# Fitting a minibinder to a tetratricopeptide repeat protein

A tyrosine stands out in the helical binding site of this tetratricopeptide repeat-containing protein from Gammaproteobacteria, offering both a flat ring and a hydrogen-bonding hydroxyl. All structures and outcomes here are computed, and none is measured.

Target sequence: MDLQDFNGDGLYFDEPQSAALDRLLAAAAEQYAEGGAEPPLLAAQALAPDNLSVLVGLYRFYYYQHRYQDALHIALRVMAVVGPRLGLPADWRHIDQDALVMAAARGIGLLRFHLLALKGAGYLCLRLGRFEQGKAMLVKVVELDTDNRLGARLLLDVLAANNAEIVTFPIAATAETRP

Starting binder, 65 residues: NRRLVESIRSQLEELEERFGDDPEFRRLRDEAMEILEREDGDSIEGIWLAADIIHRIYLFFYFRI

The predicted pose of the binder on its target:
């Protein structure tokens, strides 16, 4: 199965939403560009802690505000919410090919979403200077995504070249401070 | 590292097959190519900046509602 085969409806199949939640997400969208989206997003999270629209909204907000530790926590929360729906082990280190096949049968769109969250977590670890943790996460994604449809191999190749030439150069700190 | 620059181009070409008509993809692609066209664009720093842009493309198109 092609992990890149994205259905536009697949991310939120059967996800319940209320009118109150919809209003909070709309308020967050209106305030996103001005940096004011956090209060309505946190209110939405309090109302529906495991709602994937809310978690994606928080992830994107934190990422573009350069709050990478917060974004990392959200990516891990996405995996904790999605993994049980797919029958995946709670520890991403224990995901193997058998778990992947079973997860794909339950929902290929959600599986792709889970693996993208793991890739994002790995990349955020690199941005935070946690190179061994980030590498381990990205290696897992590459092992599971044998066709490199999620593009994680590039990140590993760049990391390897950095280690071969400039061992101490922290890309995450440079990226965070660039005007 | 010429191999890494080629890997970045290959990834952008794959993404362009799906999102090439989208103005946000074109903006991000052009930003990545501008970085790679700099005199020091094949430095490790230039390559990391371009790889970051590719990650932002994945976030915009694949990690969303």
């Amino acid at each position: 199965m092609d992990l890149q085969d994205f259905n536009g409806d697949g991310l939120y199949f059967d996800e319940p939403q209320s009118a109150a939640l919809d209003r909070l997400l709309a308020a967050a969208a209106e305030q996103y560009a001005e940096g004011g989206a956090e209060p309505p997003l946190l209110a939405a999270q309090a109302l529906a802690p495991d709602n994937l629209s809310v978690l994606v909204g928080l992830y994107r907000f934190y990422y573009y505000q350069h709050r990478y530790q917060d974004a990392l926590h959200i990516a891990l929360r996405v995996m904790a919410v999605v993994g049980p729906r797919l029958g995946l082990p709670a520890d991403w280190r224990h995901i193997d090919q058998d778990a992947l096949v079973m997860a794909a049968a339950r929902g290929i769109g959600l599986l792709r979403f889970h693996l993208l969250a793991l890739k994002g977590a790995g990349y955020l670890c690199l941005r935070l200077g946690r190179f061994e943790q980030g590498k381990a996460m990205l290696v897992k994604v590459v092992e599971l995504d044998t066709d490199n449809r999620l593009g994680a191999r590039l990140l590993l190749d760049v990391l390897a070249a950095n280690n071969a030439e400039i061992v101490t150069f922290p890309i995450a700190a440079t990226a965070e401070t660039r005007p | 590292n010429r191999r890494l620059v080629e890997s970045i181009r290959s990834q952008l070409e794959e993404l362009e097959e799906r999102f090439g008509d989208d103005p946000e993809f074109r903006r991000l692609r052009d930003e990545a190519m501008e970085i790679l066209e700099r005199e020091d664009g094949d430095s490790i720093e230039g390559i990391w900046l371009a790889a970051d842009i590719i990650h932002r493309i994945y976030l915009f198109f694949y990690f969303r509602i």

That tyrosine is the target's Tyr63. The binder lays helix 3 across it, while helix 1 meets target Leu154, Asp157 and Val158. Each design below applies swaps to the current lead, the best binder so far, and is compared with it.

## Glutamate 45 to alanine, leucine 59 to phenylalanine, phenylalanine 60 to methionine

What do these helix 3 swaps do?

Result: Predicted binding is about unchanged, and the starting design remains the lead. Position 45 has no stable partner either way. Phe59 and Met60 reach target Tyr64, but binder Phe63 loses target Tyr59 and Ala117, so gains and losses may cancel.

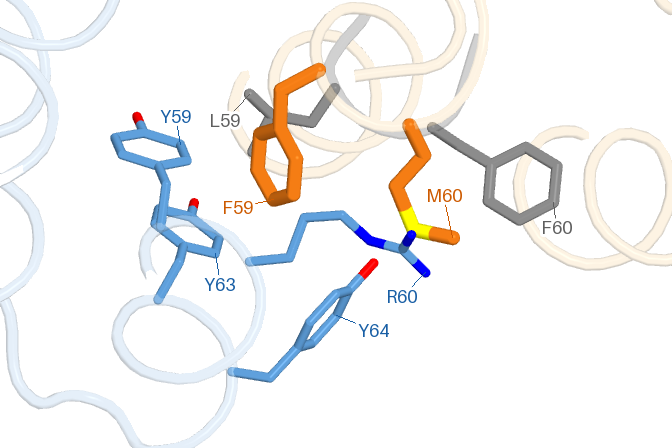
Leucine 59 to phenylalanine and phenylalanine 60 to methionine (old side chains gray, new orange), with target Tyr59, Arg60, Tyr63 and Tyr64 in blue. Here and below, any dashes link polar atoms that lie close in one sampled model; the description keeps to bonds found in a majority of the models.

## Glutamine 11 to arginine, isoleucine 44 to methionine

How do longer side chains in helices 1 and 3 fare?

Result: This design is a better predicted binder and becomes the current lead. Gln11 only grazed the target's loop, whereas Arg11 hydrogen-bonds to its backbone at Asn148. Met44 keeps target Asn162 and Glu165 and adds Ala161. Extra reach plausibly helps at either position, though the binder also shifts.

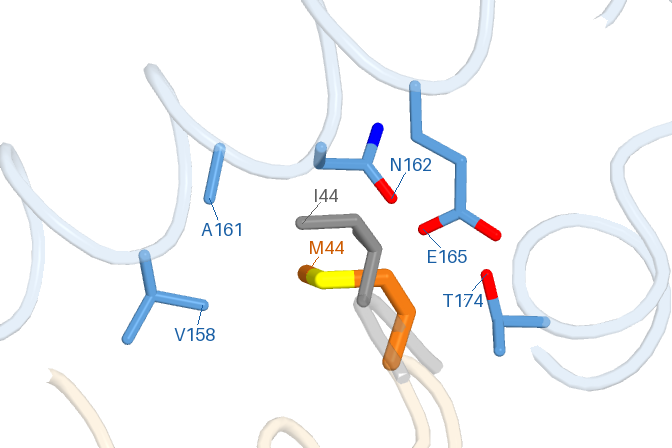
Isoleucine 44 to methionine, with target Ala161, Asn162 and Glu165.

## Arginine 11 to serine, alanine 51 to methionine, tyrosine 62 to valine

What follows from shrinking two side chains and enlarging another?

Result: The swaps are expected to hurt. In helix 3, Met51 reaches target Leu154, Leu155 and Val158, but Val62 gives up the tyrosine's contacts with target Phe13, Val56, Arg60 and Phe113. Ser11 loses the backbone hydrogen bond. These losses may outweigh the new packing.

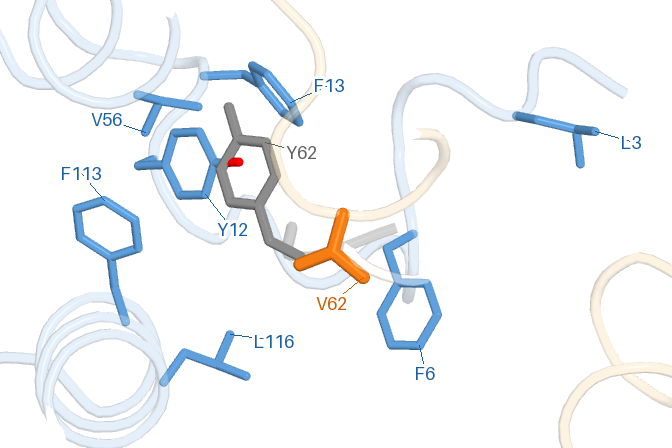
Tyrosine 62 to valine, with target Phe6, Tyr12, Phe13, Val56 and Phe113.

## Arginine 11 to asparagine, aspartate 52 to glutamine, phenylalanine 63 to glutamate

How does this set of polar replacements compare?

Result: It is predicted to diminish binding greatly. Asn11 loses the bond to target Asn148. Neutral Gln52 hydrogen-bonds to target Arg127 but cannot keep aspartate's salt bridge. In the binder's tail, Glu63 makes only glancing contacts, where phenylalanine rested against target Asn7 and Tyr12. Any of these could contribute.

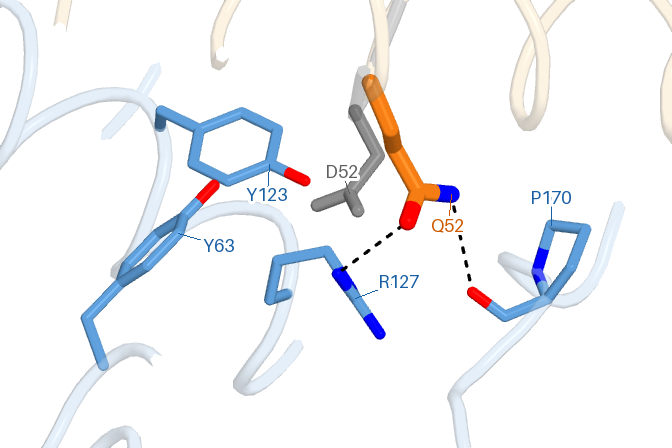
Aspartate 52 to glutamine, with target Tyr63, Tyr123 and Arg127.

## Arginine 56 to lysine, tyrosine 62 to glutamate

What happens with these charged replacements in helix 3?

Result: The design is a far poorer predicted binder. Lys56 keeps arginine's contacts with target Tyr63 and Tyr64. Glu62 trades the ring's broad packing for contact with target Leu116 and a salt bridge to Arg149. The binder moves, and neither swap can be blamed alone.

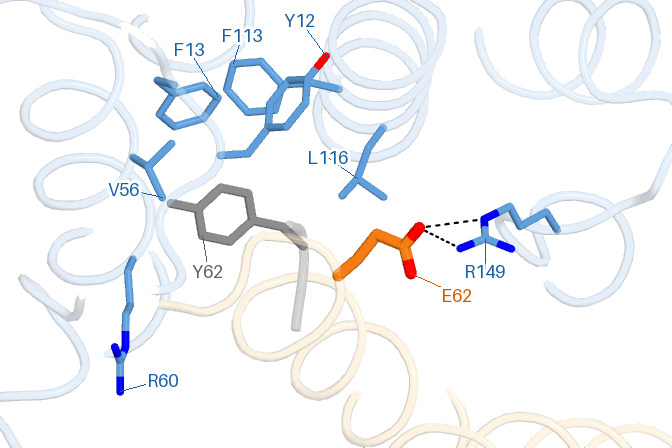
Tyrosine 62 to glutamate, with target Phe113, Leu116 and Arg149.

## Alanine 51 to leucine, phenylalanine 60 to aspartate, tyrosine 62 to glutamate

What do a leucine and two acids do in helix 3?

Result: Together they are predicted to boost binding greatly, and this design becomes the current lead. Ala51 just brushed target Leu155, while Leu51 nestles against Leu154, Leu155 and Val158, a nonpolar patch suited to its side chain. Asp60 forms a salt bridge with target Arg60, where phenylalanine offered a backbone hydrogen bond. As the binder shifts, its Arg11 bonds to the backbone of target Arg149 and Leu150.

Glu62 again touches target Leu116. Since it appears in both a much poorer and a much better design, its effect probably depends on the accompanying swaps.

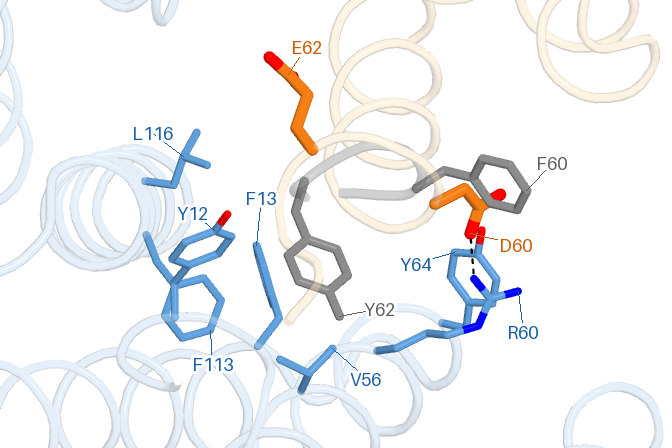
Tyrosine 62 to glutamate and phenylalanine 60 to aspartate, with target Arg60, Phe113 and Leu116.

## Serine 7 to aspartate, isoleucine 8 to valine, leucine 59 to phenylalanine

How do two helix 1 swaps combine with a ring in helix 3?

Result: They are expected to hurt considerably. Ser7 only skimmed target Leu154, and Asp7 brings a negative charge close to target Asp157. Val8 and Phe59 keep their predecessors' partners, so repulsion is a plausible cause, though unproven.

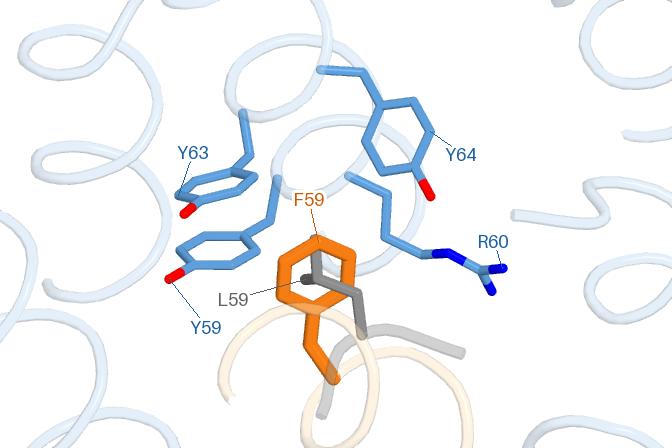
Leucine 59 to phenylalanine, with target Tyr59, Arg60, Tyr63 and Tyr64.

## Asparagine 1 to alanine, glutamate 45 to proline, arginine 64 to proline

What comes of a trimmed first residue and two prolines?

Result: Predicted binding diminishes sharply. Ala1 and Pro45 have no lasting target contacts, while Pro64 gains packing on target Val56, Phe113 and Leu116. However, the binder shifts and its Arg11 loses its backbone bonds. Proline lacks an amide hydrogen, so Pro45 may disturb helix 3.

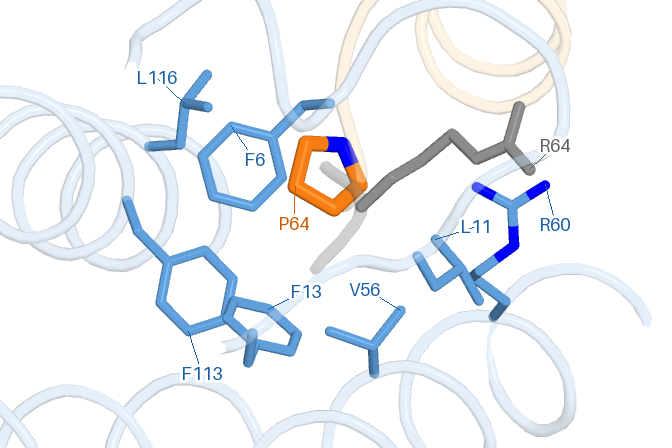
Arginine 64 to proline, with target Val56, Phe113 and Leu116.

## Histidine 55 to methionine, aspartate 60 to tyrosine

How does helix 3 respond to less polar side chains?

Result: This is a poorer predicted binder. His55 hydrogen-bonded to target Tyr59 and lay against Tyr63 and Tyr123. Of these, Met55 keeps only Tyr123, adding Leu155. Tyr60 forfeits the salt bridge to target Arg60. Both lost polar pairings may matter.

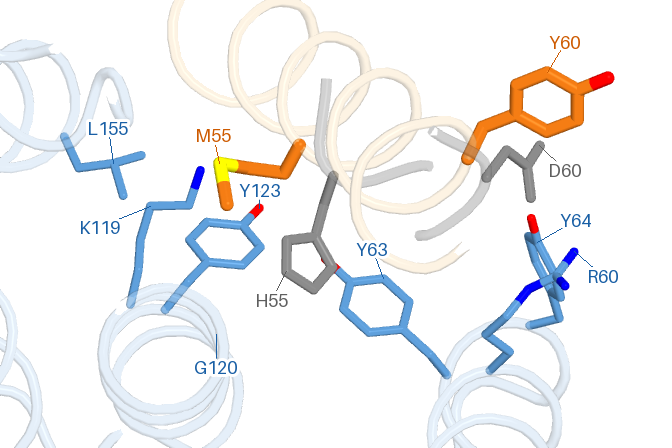
Histidine 55 to methionine and aspartate 60 to tyrosine, with target Arg60, Tyr63, Tyr123 and Leu155.

## Aspartate 52 to valine, arginine 64 to valine

What if two charged residues become valines?

Result: The pair is expected to hurt. Val52 cannot make aspartate's hydrogen bond to target Tyr63 and touches Glu176 instead. Binder Trp48 also loses target Leu126, Val158 and Asn162. Position 64 remains marginal, suggesting the trouble lies around position 52.

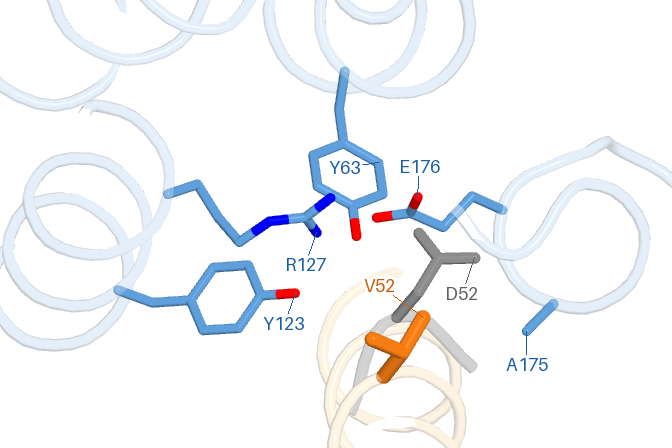
Aspartate 52 to valine, with target Tyr63 and Glu176.

## Tryptophan 48 to tyrosine, phenylalanine 63 to tyrosine

What does tyrosine do at these aromatic positions?

Result: The swaps are predicted to diminish binding. In helix 3, Tyr48 keeps target Val158 and the hydrogen bond to Asn162, but the smaller ring misses Leu126 and Arg127. Binder Tyr63 loses target Val78, and its hydroxyl may be ill suited to that largely nonpolar pocket.

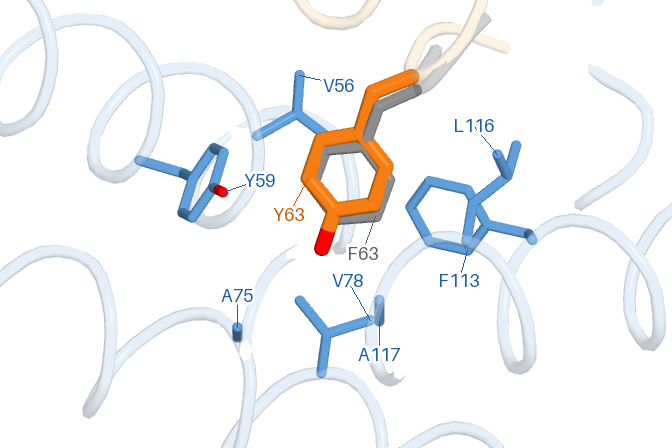
Phenylalanine 63 to tyrosine, with target Val56, Val78, Phe113 and Leu116.

## Isoleucine 47 to methionine, aspartate 60 to tryptophan

How do these helix 3 swaps compare with the current lead?

Result: They give a poorer predicted binder. Met47 loosens isoleucine's contact with target Val158. Trp60 spreads over target Leu3, Gln4, Arg60 and Tyr64, hydrogen-bonding to the last, but sacrifices the salt bridge. Extra surface apparently fails to repay the losses.

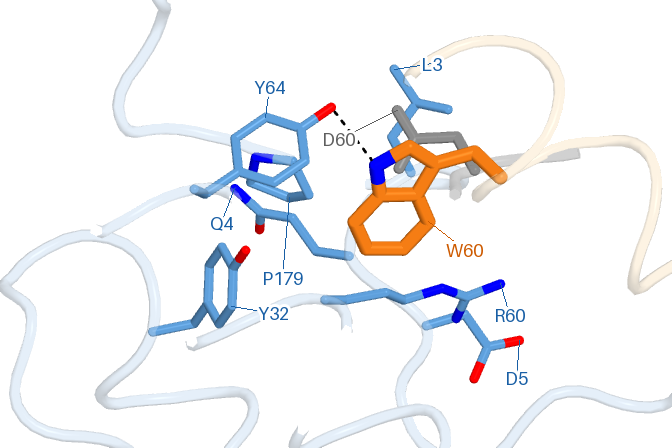
Aspartate 60 to tryptophan, with target Leu3, Gln4, Arg60 and Tyr64.

## Arginine 11 to tryptophan, methionine 44 to tyrosine, arginine 64 to phenylalanine

What do three new aromatic residues bring?

Result: Expect them to hurt. Trp11 lies against target Leu150, Gly151 and Leu154 without arginine's backbone bonds. Tyr44 exchanges target Ala161 and Glu165 for Phe169, and binder Trp48 loses its bond to Asn162. Phe64 gains target Val56, seemingly too little compensation.

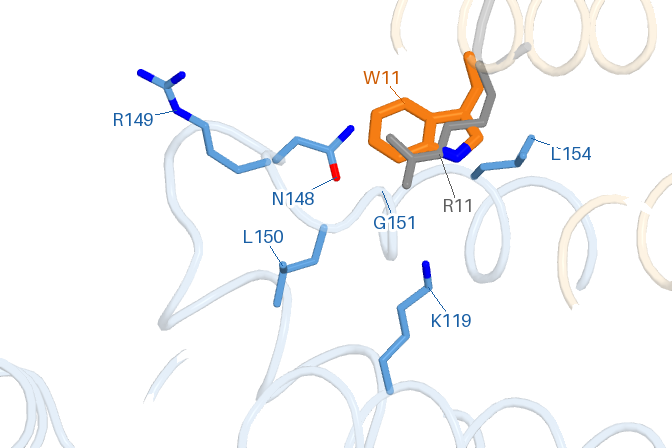
Arginine 11 to tryptophan, with target Arg149, Leu150, Gly151 and Leu154.

## Aspartate 60 to proline, phenylalanine 63 to tryptophan, isoleucine 65 to valine

What follows from reworking the binder's far end?

Result: A far poorer predicted binder emerges. Pro60 drops the salt bridge and may distort helix 3. Trp63 loses target Val78 and Ala117, perhaps being too bulky for the pocket. The shorter Val65 leaves target Leu52 and Phe113.

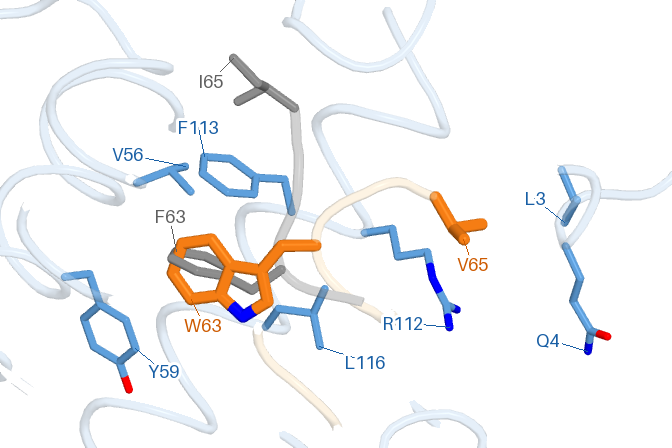
Phenylalanine 63 to tryptophan and isoleucine 65 to valine, with target Val56, Arg112, Phe113 and Leu116.

## Methionine 44 to tyrosine, aspartate 52 to glutamate, arginine 64 to tyrosine

How do two tyrosines and a longer acid fare?

Result: This combination is expected to hurt badly. Glu52 still touches target Tyr63 but loses the hydrogen bond, so charge alone seems insufficient. Tyr44 again comes with a broken bond between binder Trp48 and target Asn162. Binder Tyr64 reaches target Val56, while neighbouring Phe63 loses Val78.

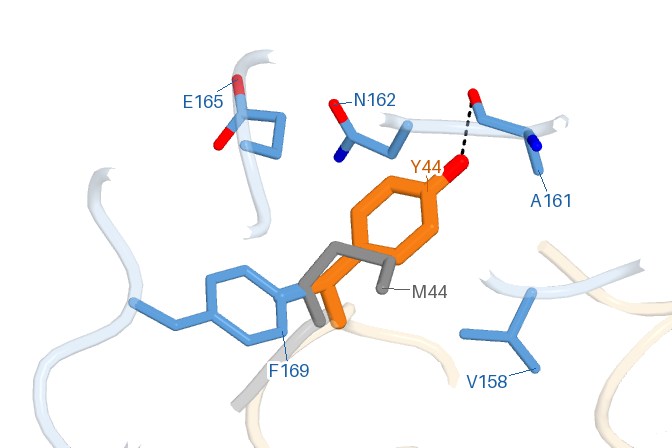
Methionine 44 to tyrosine, with target Ala161, Asn162, Glu165 and Phe169.

## Asparagine 1 to tyrosine, tryptophan 48 to valine, leucine 59 to phenylalanine

What happens when one ring is removed and two are added?

Result: The swaps are predicted to diminish binding steeply. Tyr1 hardly engages the target. Val48 loses tryptophan's packing on target Leu126 and Val158 and its bond to Asn162, a likely cost. Phe59 leaves target Tyr63 and Tyr64 as the binder shifts.

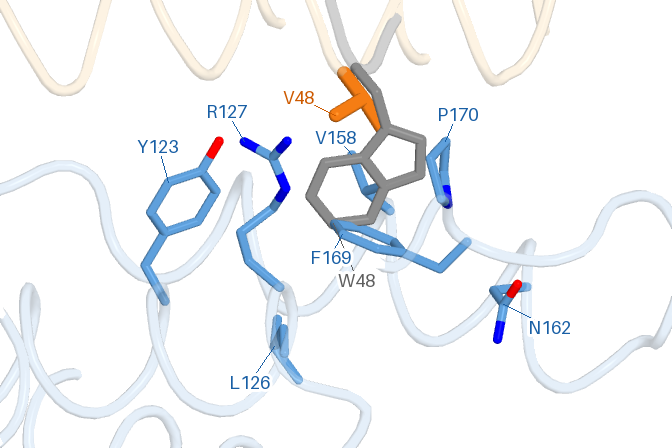
Tryptophan 48 to valine, with target Leu126, Arg127, Val158 and Asn162.

## What the target wants from a binder

The best design carries Arg11, Met44, Leu51, Asp60 and Glu62. It is a far better predicted binder than the start, with a confidently modelled interface.

Final sequence: NRRLVESIRSRLEELEERFGDDPEFRRLRDEAMEILEREDGDSMEGIWLALDIIHRIYLDFEFRI

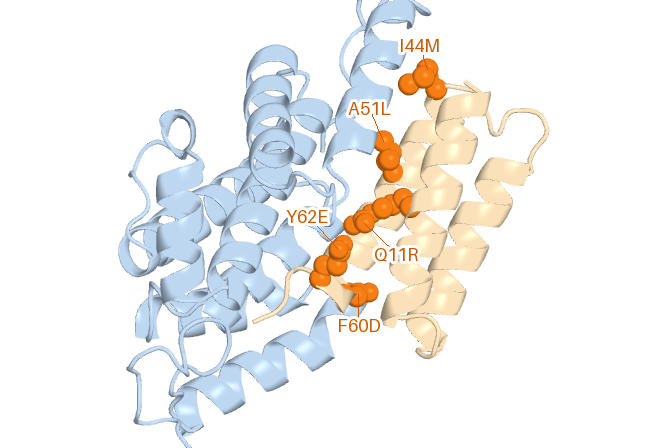
The final complex, with the target pale blue, the binder pale orange and changed side chains as orange spheres.

Because swaps come in groups, individual preferences are inferences. The predictions favor nonpolar packing from binder Ile8, Ile47 and Leu51 around target Leu154 and Val158, with flexible Met44 nearby. They favor large Trp48 between target Leu126 and Asn162, Leu59 among the target's tyrosines, and Phe63 in the pocket lined by Val56, Val78 and Phe113.

They also favor well-placed polar partners: binder Arg11 for the target's loop backbone, Asp52 for target Tyr63, His55 for target Tyr59 and Asp60 for target Arg60. Glu62 is tolerated in the final combination.

The predictions argue against an acid near target Asp157, prolines in helix 3, a smaller residue at 48, replacing Phe63, and trading these polar pairings for bulk.